# Changing a nanobody against translation initiation factor IF-1 2

The target is translation initiation factor IF-1 2.

Target sequence: MAKEDTIQMQGEVLENLPSATFKIKLENGHVVLGHISGKMRMHYIRILPGDKVTVELTPYDLSRARIVFRAK

Starting nanobody, numbered sequentially along the chain: QVQLAETGGGLVQPGGARTLSCAASESISNFFILGWYRQAPGKPRELVAEIFYGGKTRYGDSLKGRFTISRDNAANTVNLQMNNLAPEDTALYYCNAKGVEGLRTQEYWGQGTQVTVSS

Structure prediction before any mutation:
Amino acid sequence: MAKEDTIQMQGEVLENLPSATFKIKLENGHVVLGHISGKMRMHYIRILPGDKVTVELTPYDLSRARIVFRAK
Amino acid sequence: QVQLAETGGGLVQPGGARTLSCAASESISNFFILGWYRQAPGKPRELVAEIFYGGKTRYGDSLKGRFTISRDNAANTVNLQMNNLAPEDTALYYCNAKGVEGLRTQEYWGQGTQVTVSS
Repeated sequence: MAKEDTIQMQGEVLENLPSATFKIKLENGHVVLGHISGKMRMHYIRILPGDKVTVELTPYDLSRARIVFRAK
Repeated sequence: QVQLAETGGGLVQPGGARTLSCAASESISNFFILGWYRQAPGKPRELVAEIFYGGKTRYGDSLKGRFTISRDNAANTVNLQMNNLAPEDTALYYCNAKGVEGLRTQEYWGQGTQVTVSS
């Protein structure tokens, strides 16, 4: 399935930004830019400030994350 | 300012073992990737090992399973266990940490610790 070179983290959405991007505070305290995954877009998942999310980062660009799950 | 300090270098006989440690000036759980790199004279710096947030590890191709990276959250160190050392492992070993600040990837390096494998 997915390769072992992704980093999975929990975070909280701080702010919605243009072009379906989001400012996310990660569990380690850092802030990154998130974008919603294609699967979540296809299911019309909306992301709002305060939402708890799971993100994936690659070692090649740690400042950007892909939002793969939204918790309640 | 993040500071990384390596310890554990020195002379070691072929076939020997050694553990390198890297202490950080802030919690190692604040970083996304912690790692060890090495550079022998006249060669490019090469990846030895990385440990990701969450515990996944990656190793350089030439190490043949002789090295193990781990972290010790209680001691706030990232460690490299080196076994069955050979002269080709002689190098300056650097600790590395990767994080994010101001929505930009940030990378931090230690000063390095010399490991010399000799007969």

All structures and binding effects described here are computed, not measured.

## Step 1: F32L and G99L

Is it true that F32L and G99L would leave binding unaffected? No, predicted binding rises, and both are carried forward.

In the binder's CDR1, F32 lies against target M9, L26, N28, H30, L57 and L62, whereas the smaller leucine keeps only M9 and L62. In CDR3, G99 merely grazes target L62, while L99 rests on target H30. Binder K98 also settles against target L62. The added nonpolar side chain may help, but neither change is tested alone.

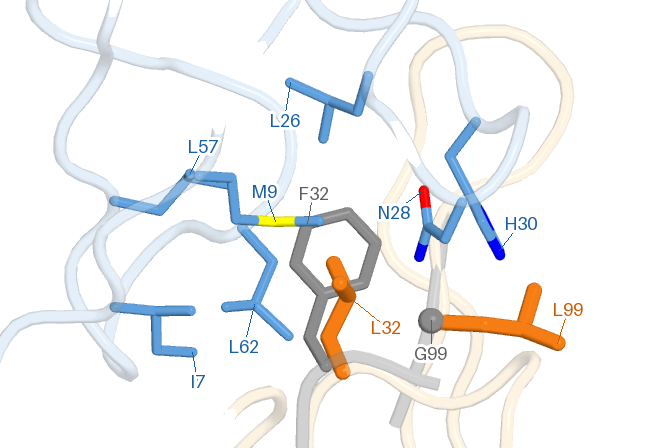
F32L and G99L are shown near target M9, H30 and L62, with old side chains gray, new ones orange and target residues blue. Each close-up shows one of several predicted models, with close polar atoms joined by dashes; some don't hold up in repeat predictions, and the text doesn't count them.

## Step 2: Y53E and K98S

Does binding drop with Y53E and K98S? Yes, it is predicted to drop sharply.

Binder Y53, in CDR2, lies against target M9, E27 and N28 and hydrogen bonds to E27, while binder K98 touches target L62. The variant has no reliable modelled position on the target. A glutamate beside target E27 could be repelled, though K98S may share the blame.

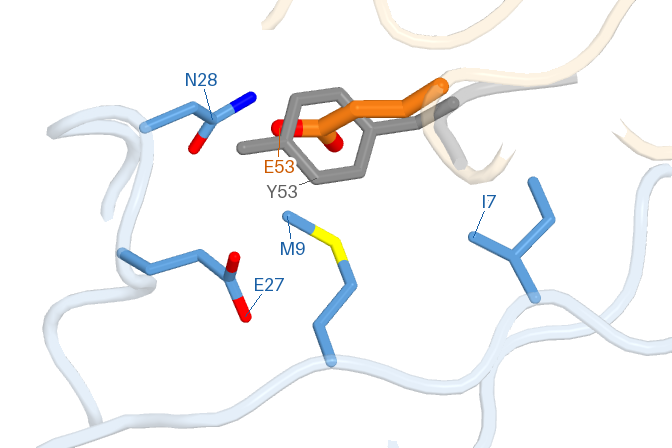
Y53E is laid onto the earlier design's pose near target M9, E27 and N28.

## Step 3: R58G

What does R58G do to the strength of the complex? It is predicted to weaken it.

In the best design so far, CDR2 residue R58 forms a salt bridge with target D5 and leans on target P59. Glycine makes no lasting contact. The backbone of binder N30 gains a hydrogen bond to target N28, which apparently cannot make up for the lost charge pair and packing.

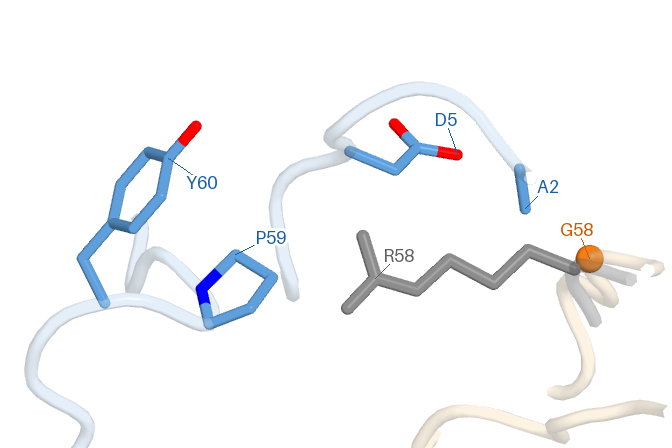
R58G is shown near target D5, P59 and Y60.

## Step 4: Y53F and R104A

Might Y53F with R104A make this a weaker binder? Yes, weaker by prediction.

Binder F53 still meets target M9, E27 and N28, but has no hydroxyl to bond with E27. In CDR3, position 104 only brushes target S63, as either arginine or alanine. The missing hydroxyl is the likelier cause, although the pair leaves that uncertain.

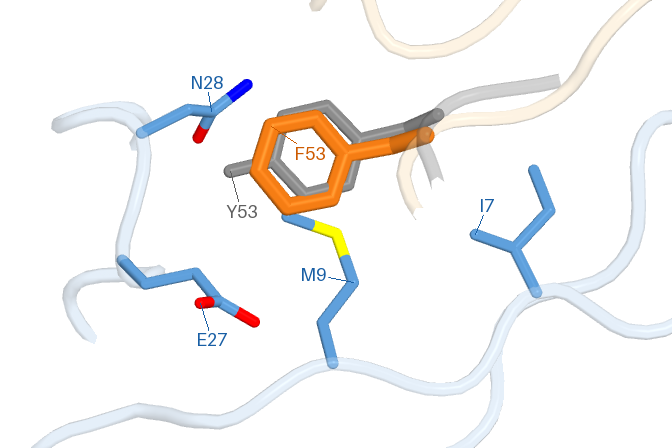
Y53F is shown near target M9, E27 and N28.

## Step 5: L32Y

Does L32Y gain or lose affinity compared with the best design so far? It loses a great deal of predicted affinity.

Binder L32 sits against target M9 and L62, and with tyrosine no convincing complex emerges. An aromatic ring alone is unlikely to be the problem, since phenylalanine fits in the starting design. The extra hydroxyl may lack room, particularly with leucine now at binder position 99.

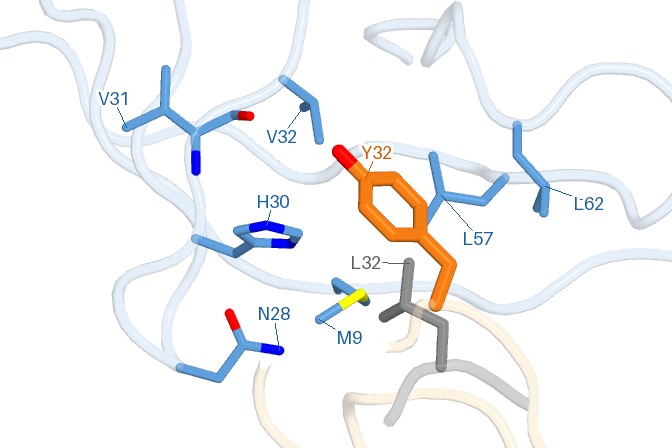
L32Y is shown near target M9, N28, H30 and L62.

## Step 6: Y53A

Would Y53A leave binding as it is? No, computed binding falls steeply.

Alanine removes both the binder's ring, which covers target M9, E27 and N28, and its hydrogen bond to E27. The binder's placement becomes uncertain. Since the phenylalanine variant keeps its place, the ring itself probably provides important support.

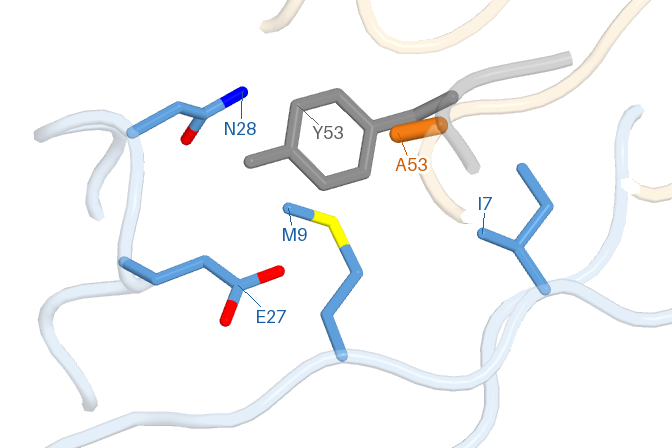
Y53A is shown near target M9, E27 and N28.

## Step 7: L99P

Judge the L99P variant: does binding drop? Yes, the predicted drop is large.

Binder L99 rests on target H30, and the proline variant finds no dependable binding position. Lost contact seems an incomplete explanation, because the starting design docks with glycine here. Proline restricts the backbone and lacks an amide hydrogen, so it may distort CDR3.

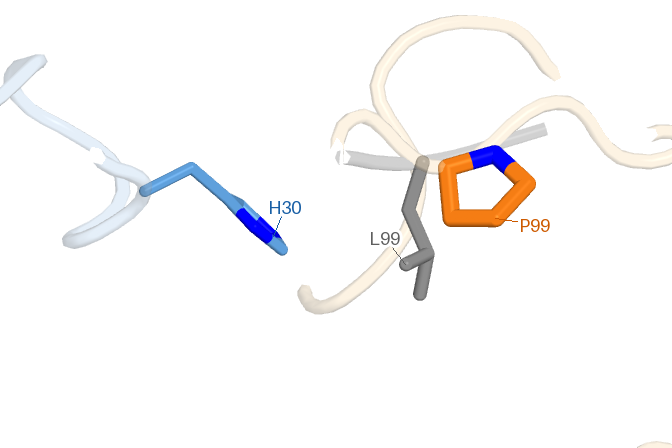
L99P is shown beside target H30.

## Step 8: L32D and Y53F

How do L32D and Y53F affect the strength of the complex? They weaken it greatly in the prediction.

Binder L32 contacts target M9 and L62, and binder Y53 hydrogen bonds to target E27. With both replaced, no trustworthy arrangement is found. Y53F is less damaging in step 4, which casts suspicion on aspartate, whose short side chain may hold a charge near nonpolar surface without reaching a partner. L32D is not tested alone, however.

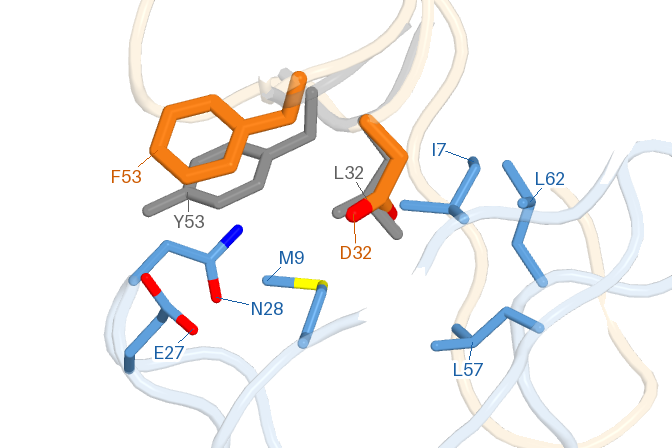
Y53F and L32D are laid onto the earlier design's pose near target M9, E27, N28 and L62.

## Step 9: Y53F and K56R

Could Y53F with K56R make the nanobody a weaker binder? Yes, it is expected to bind less well.

Binder F53 again keeps its packing but loses the bond to target E27. At CDR2 position 56, arginine hydrogen bonds to the backbone of target T6 just as lysine does. Elsewhere, the backbone of binder L103 gains a hydrogen bond to target S63, and binder F52 leaves target P59. The similar result in step 4 points toward Y53F without isolating it.

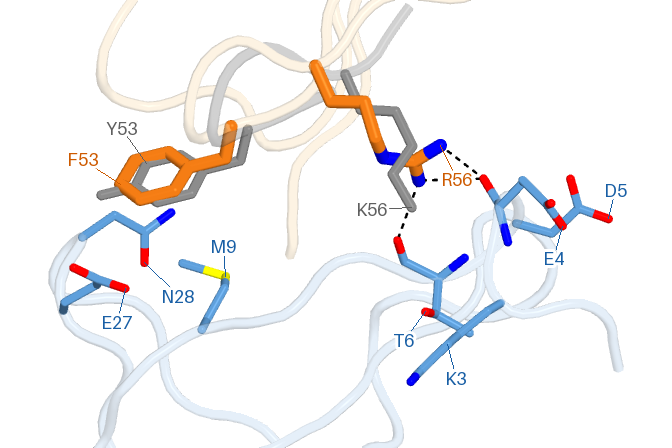
Y53F and K56R are shown near target T6, M9, E27 and N28.

## Step 10: T105Y

Is affinity gained or lost with T105Y? Predicted affinity is lost, by a wide margin.

Binder T105, in CDR3, nestles against target L62 and hydrogen bonds to its backbone. The tyrosine variant cannot be placed with confidence. Threonine holds its hydroxyl close to the main chain, whereas tyrosine carries it beyond a bulky ring, probably too far out for the same bond.

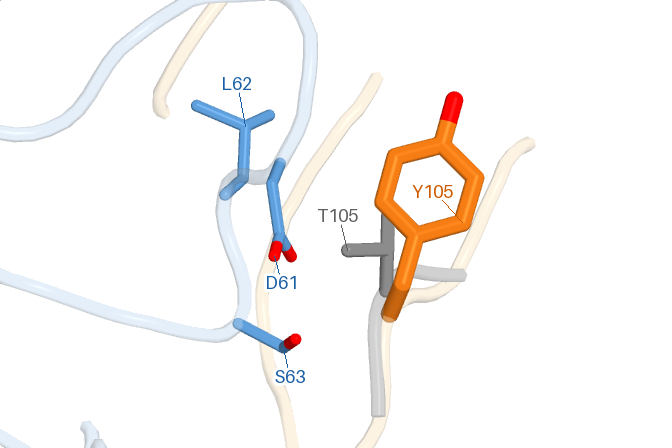
T105Y is shown near target D61, L62 and S63.

## Step 11: Y53H

Is it true that Y53H makes no difference to binding? No, predicted binding declines.

Histidine is aromatic and can form hydrogen bonds, but it is smaller and more polar than the binder's tyrosine, and may cover target M9, E27 and N28 less well. The setback is milder than with alanine, though the binding position is again too uncertain to assign new contacts.

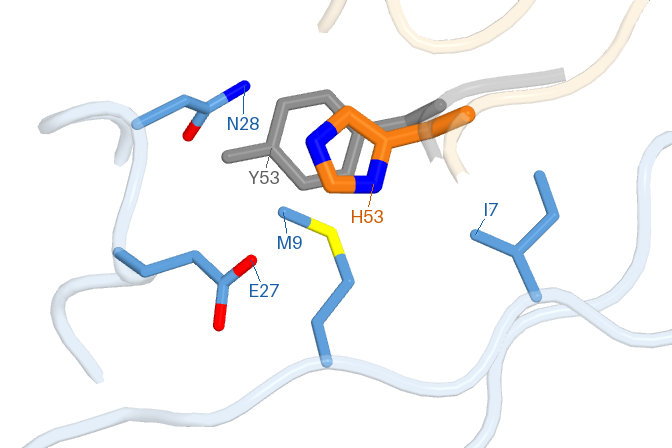
Y53H is shown near target M9, E27 and N28.

## Step 12: I33L and V100L

Does binding fall with I33L and V100L? Yes, it falls a long way in the prediction.

Binder I33, in CDR1, fits against target I7, P59 and L62. Binder V100, in CDR3, touches target V32, L62 and S63, and its backbone hydrogen bonds to target H30. The variant yields no credible complex. Both changes stay nonpolar but move the side chain's branch outward, suggesting that shape matters at one or both sites.

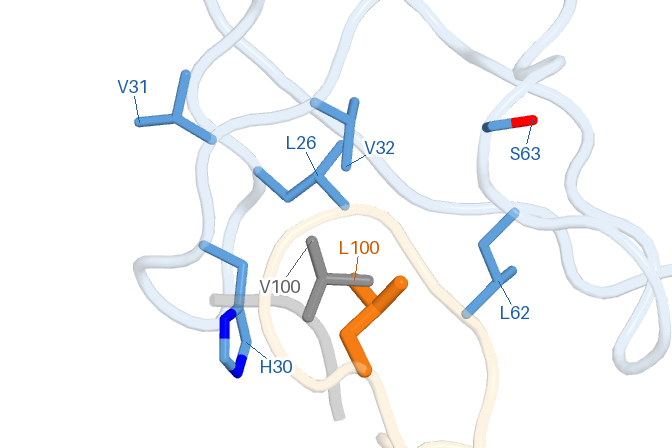
V100L is shown near target H30, V32, L62 and S63.

## Step 13: L32E

What does L32E do to the strength of the complex? It strengthens the modelled complex greatly and is carried forward.

Binder L32 offers only nonpolar contact with target M9 and L62. Glutamate keeps the L62 contact and adds hydrogen bonds to target N28 and H30. Being longer than aspartate and slimmer than tyrosine, it plausibly reaches these partners without crowding.

Binder F52 shifts, gaining target T6 and losing P59. Hydrogen bonds from the backbone of binder N30 to target H30 and from binder Y53 to target E27 disappear, so the latter is evidently dispensable in this setting.

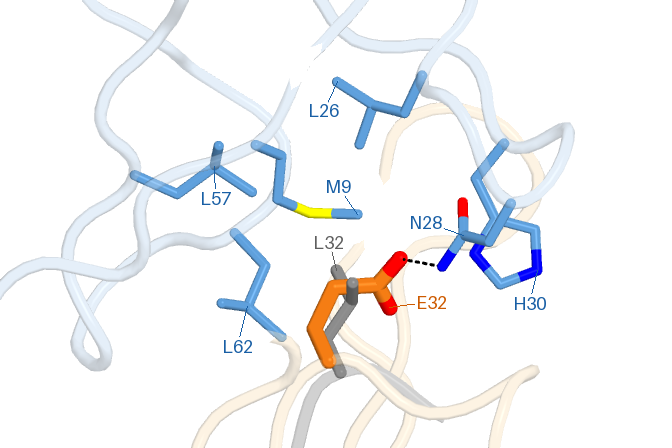
L32E is shown near target M9, N28, H30 and L62.

## Step 14: F52G

Would F52G make this a weaker binder? Yes, a far weaker one by prediction.

Binder F52, in CDR2, spreads across target D5, T6 and I7. With glycine, no well-defined docking remains. Removing the ring probably uncovers this patch, and glycine's flexibility may also loosen the loop.

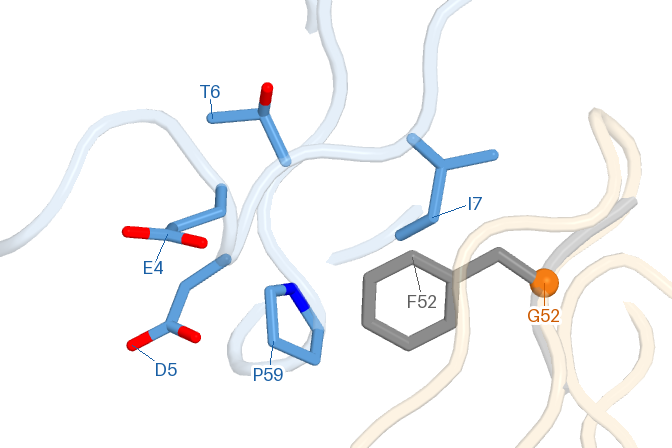
F52G is laid onto the earlier design's pose near target D5, T6 and I7.

## Step 15: S29Y

Does S29Y gain or lose affinity against the best design so far? It gains predicted affinity and is kept.

Position 29, in the binder's CDR1, hardly reaches target N28 as either serine or tyrosine. Binder E32 does gain packing against target H30, so the effect may be indirect, but the contacts do not clearly explain it.

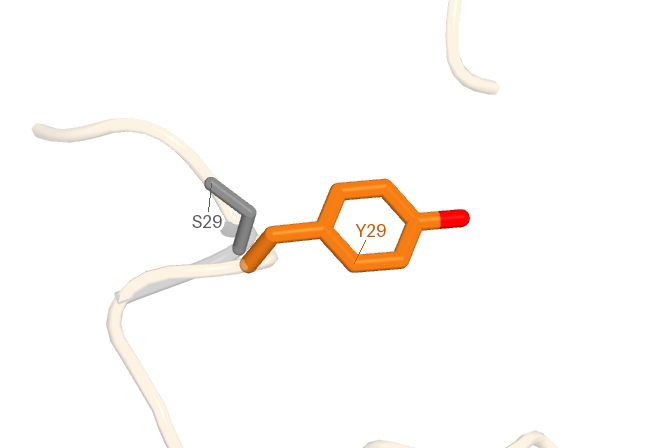
S29Y is shown with no target residue close enough to be drawn.

## Step 16: K98F

Is binding unaffected by K98F? No, it is predicted to drop heavily.

Binder K98 now only skims target L62, yet the phenylalanine variant has no reliable placement. So slight a contact does not explain the loss. A rigid ring at the base of CDR3 might disturb the loop's shape.

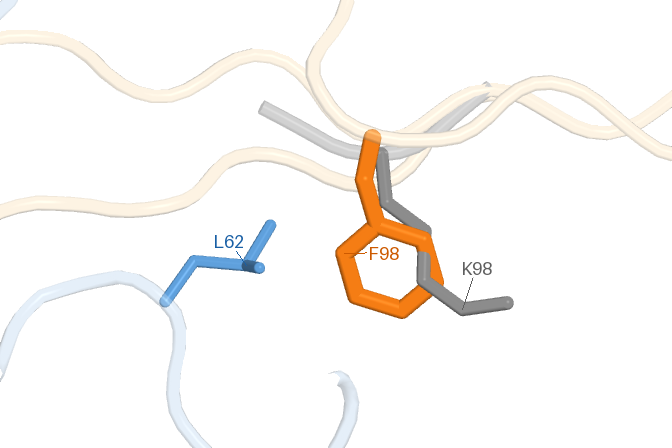
K98F is laid onto the earlier design's pose beside target L62.

## What this target wants from a binder

The best design overall comes from step 15 and carries S29Y, F32E and G99L relative to the start. It is predicted to bind far better, with a confidently modelled interface.

Final sequence: QVQLAETGGGLVQPGGARTLSCAASESIYNFEILGWYRQAPGKPRELVAEIFYGGKTRYGDSLKGRFTISRDNAANTVNLQMNNLAPEDTALYYCNAKLVEGLRTQEYWGQGTQVTVSS

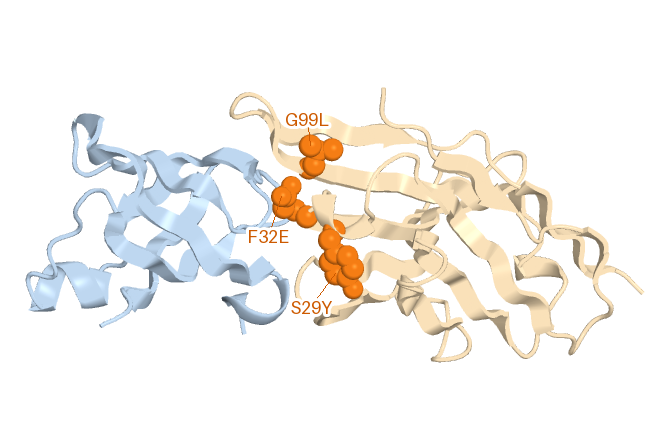
The whole final complex is shown with the target pale blue, the binder pale orange and side chains that differ from the start as orange spheres.

The predictions favor glutamate at binder position 32, bonding to target N28 and H30 while lying against M9 and L62. They favor aromatic rings in CDR2, with F52 over target D5 to I7 and Y53 over M9, E27 and N28. Nearby, binder R58 pairs its positive charge with target D5, and binder K56 bonds to the backbone of target T6.

Nonpolar binder residues supply much of the rest: I33 against target I7, P59 and L62, L99 and V100 around target H30, and L103 along target V31 to L33. Position 105 appears to need a small hydroxyl-bearing side chain for the backbone of target L62. Tyrosine is favored at 29, for unclear reasons.

The predictions argue against stripping the side chains from 52, 53 or 58, and against histidine at 53, tyrosine at 32 or 105, phenylalanine at 98 and proline at 99. Aspartate at 32, phenylalanine or glutamate at 53, and leucine at 33 or 100 also look unfavorable, though each is seen only alongside another change.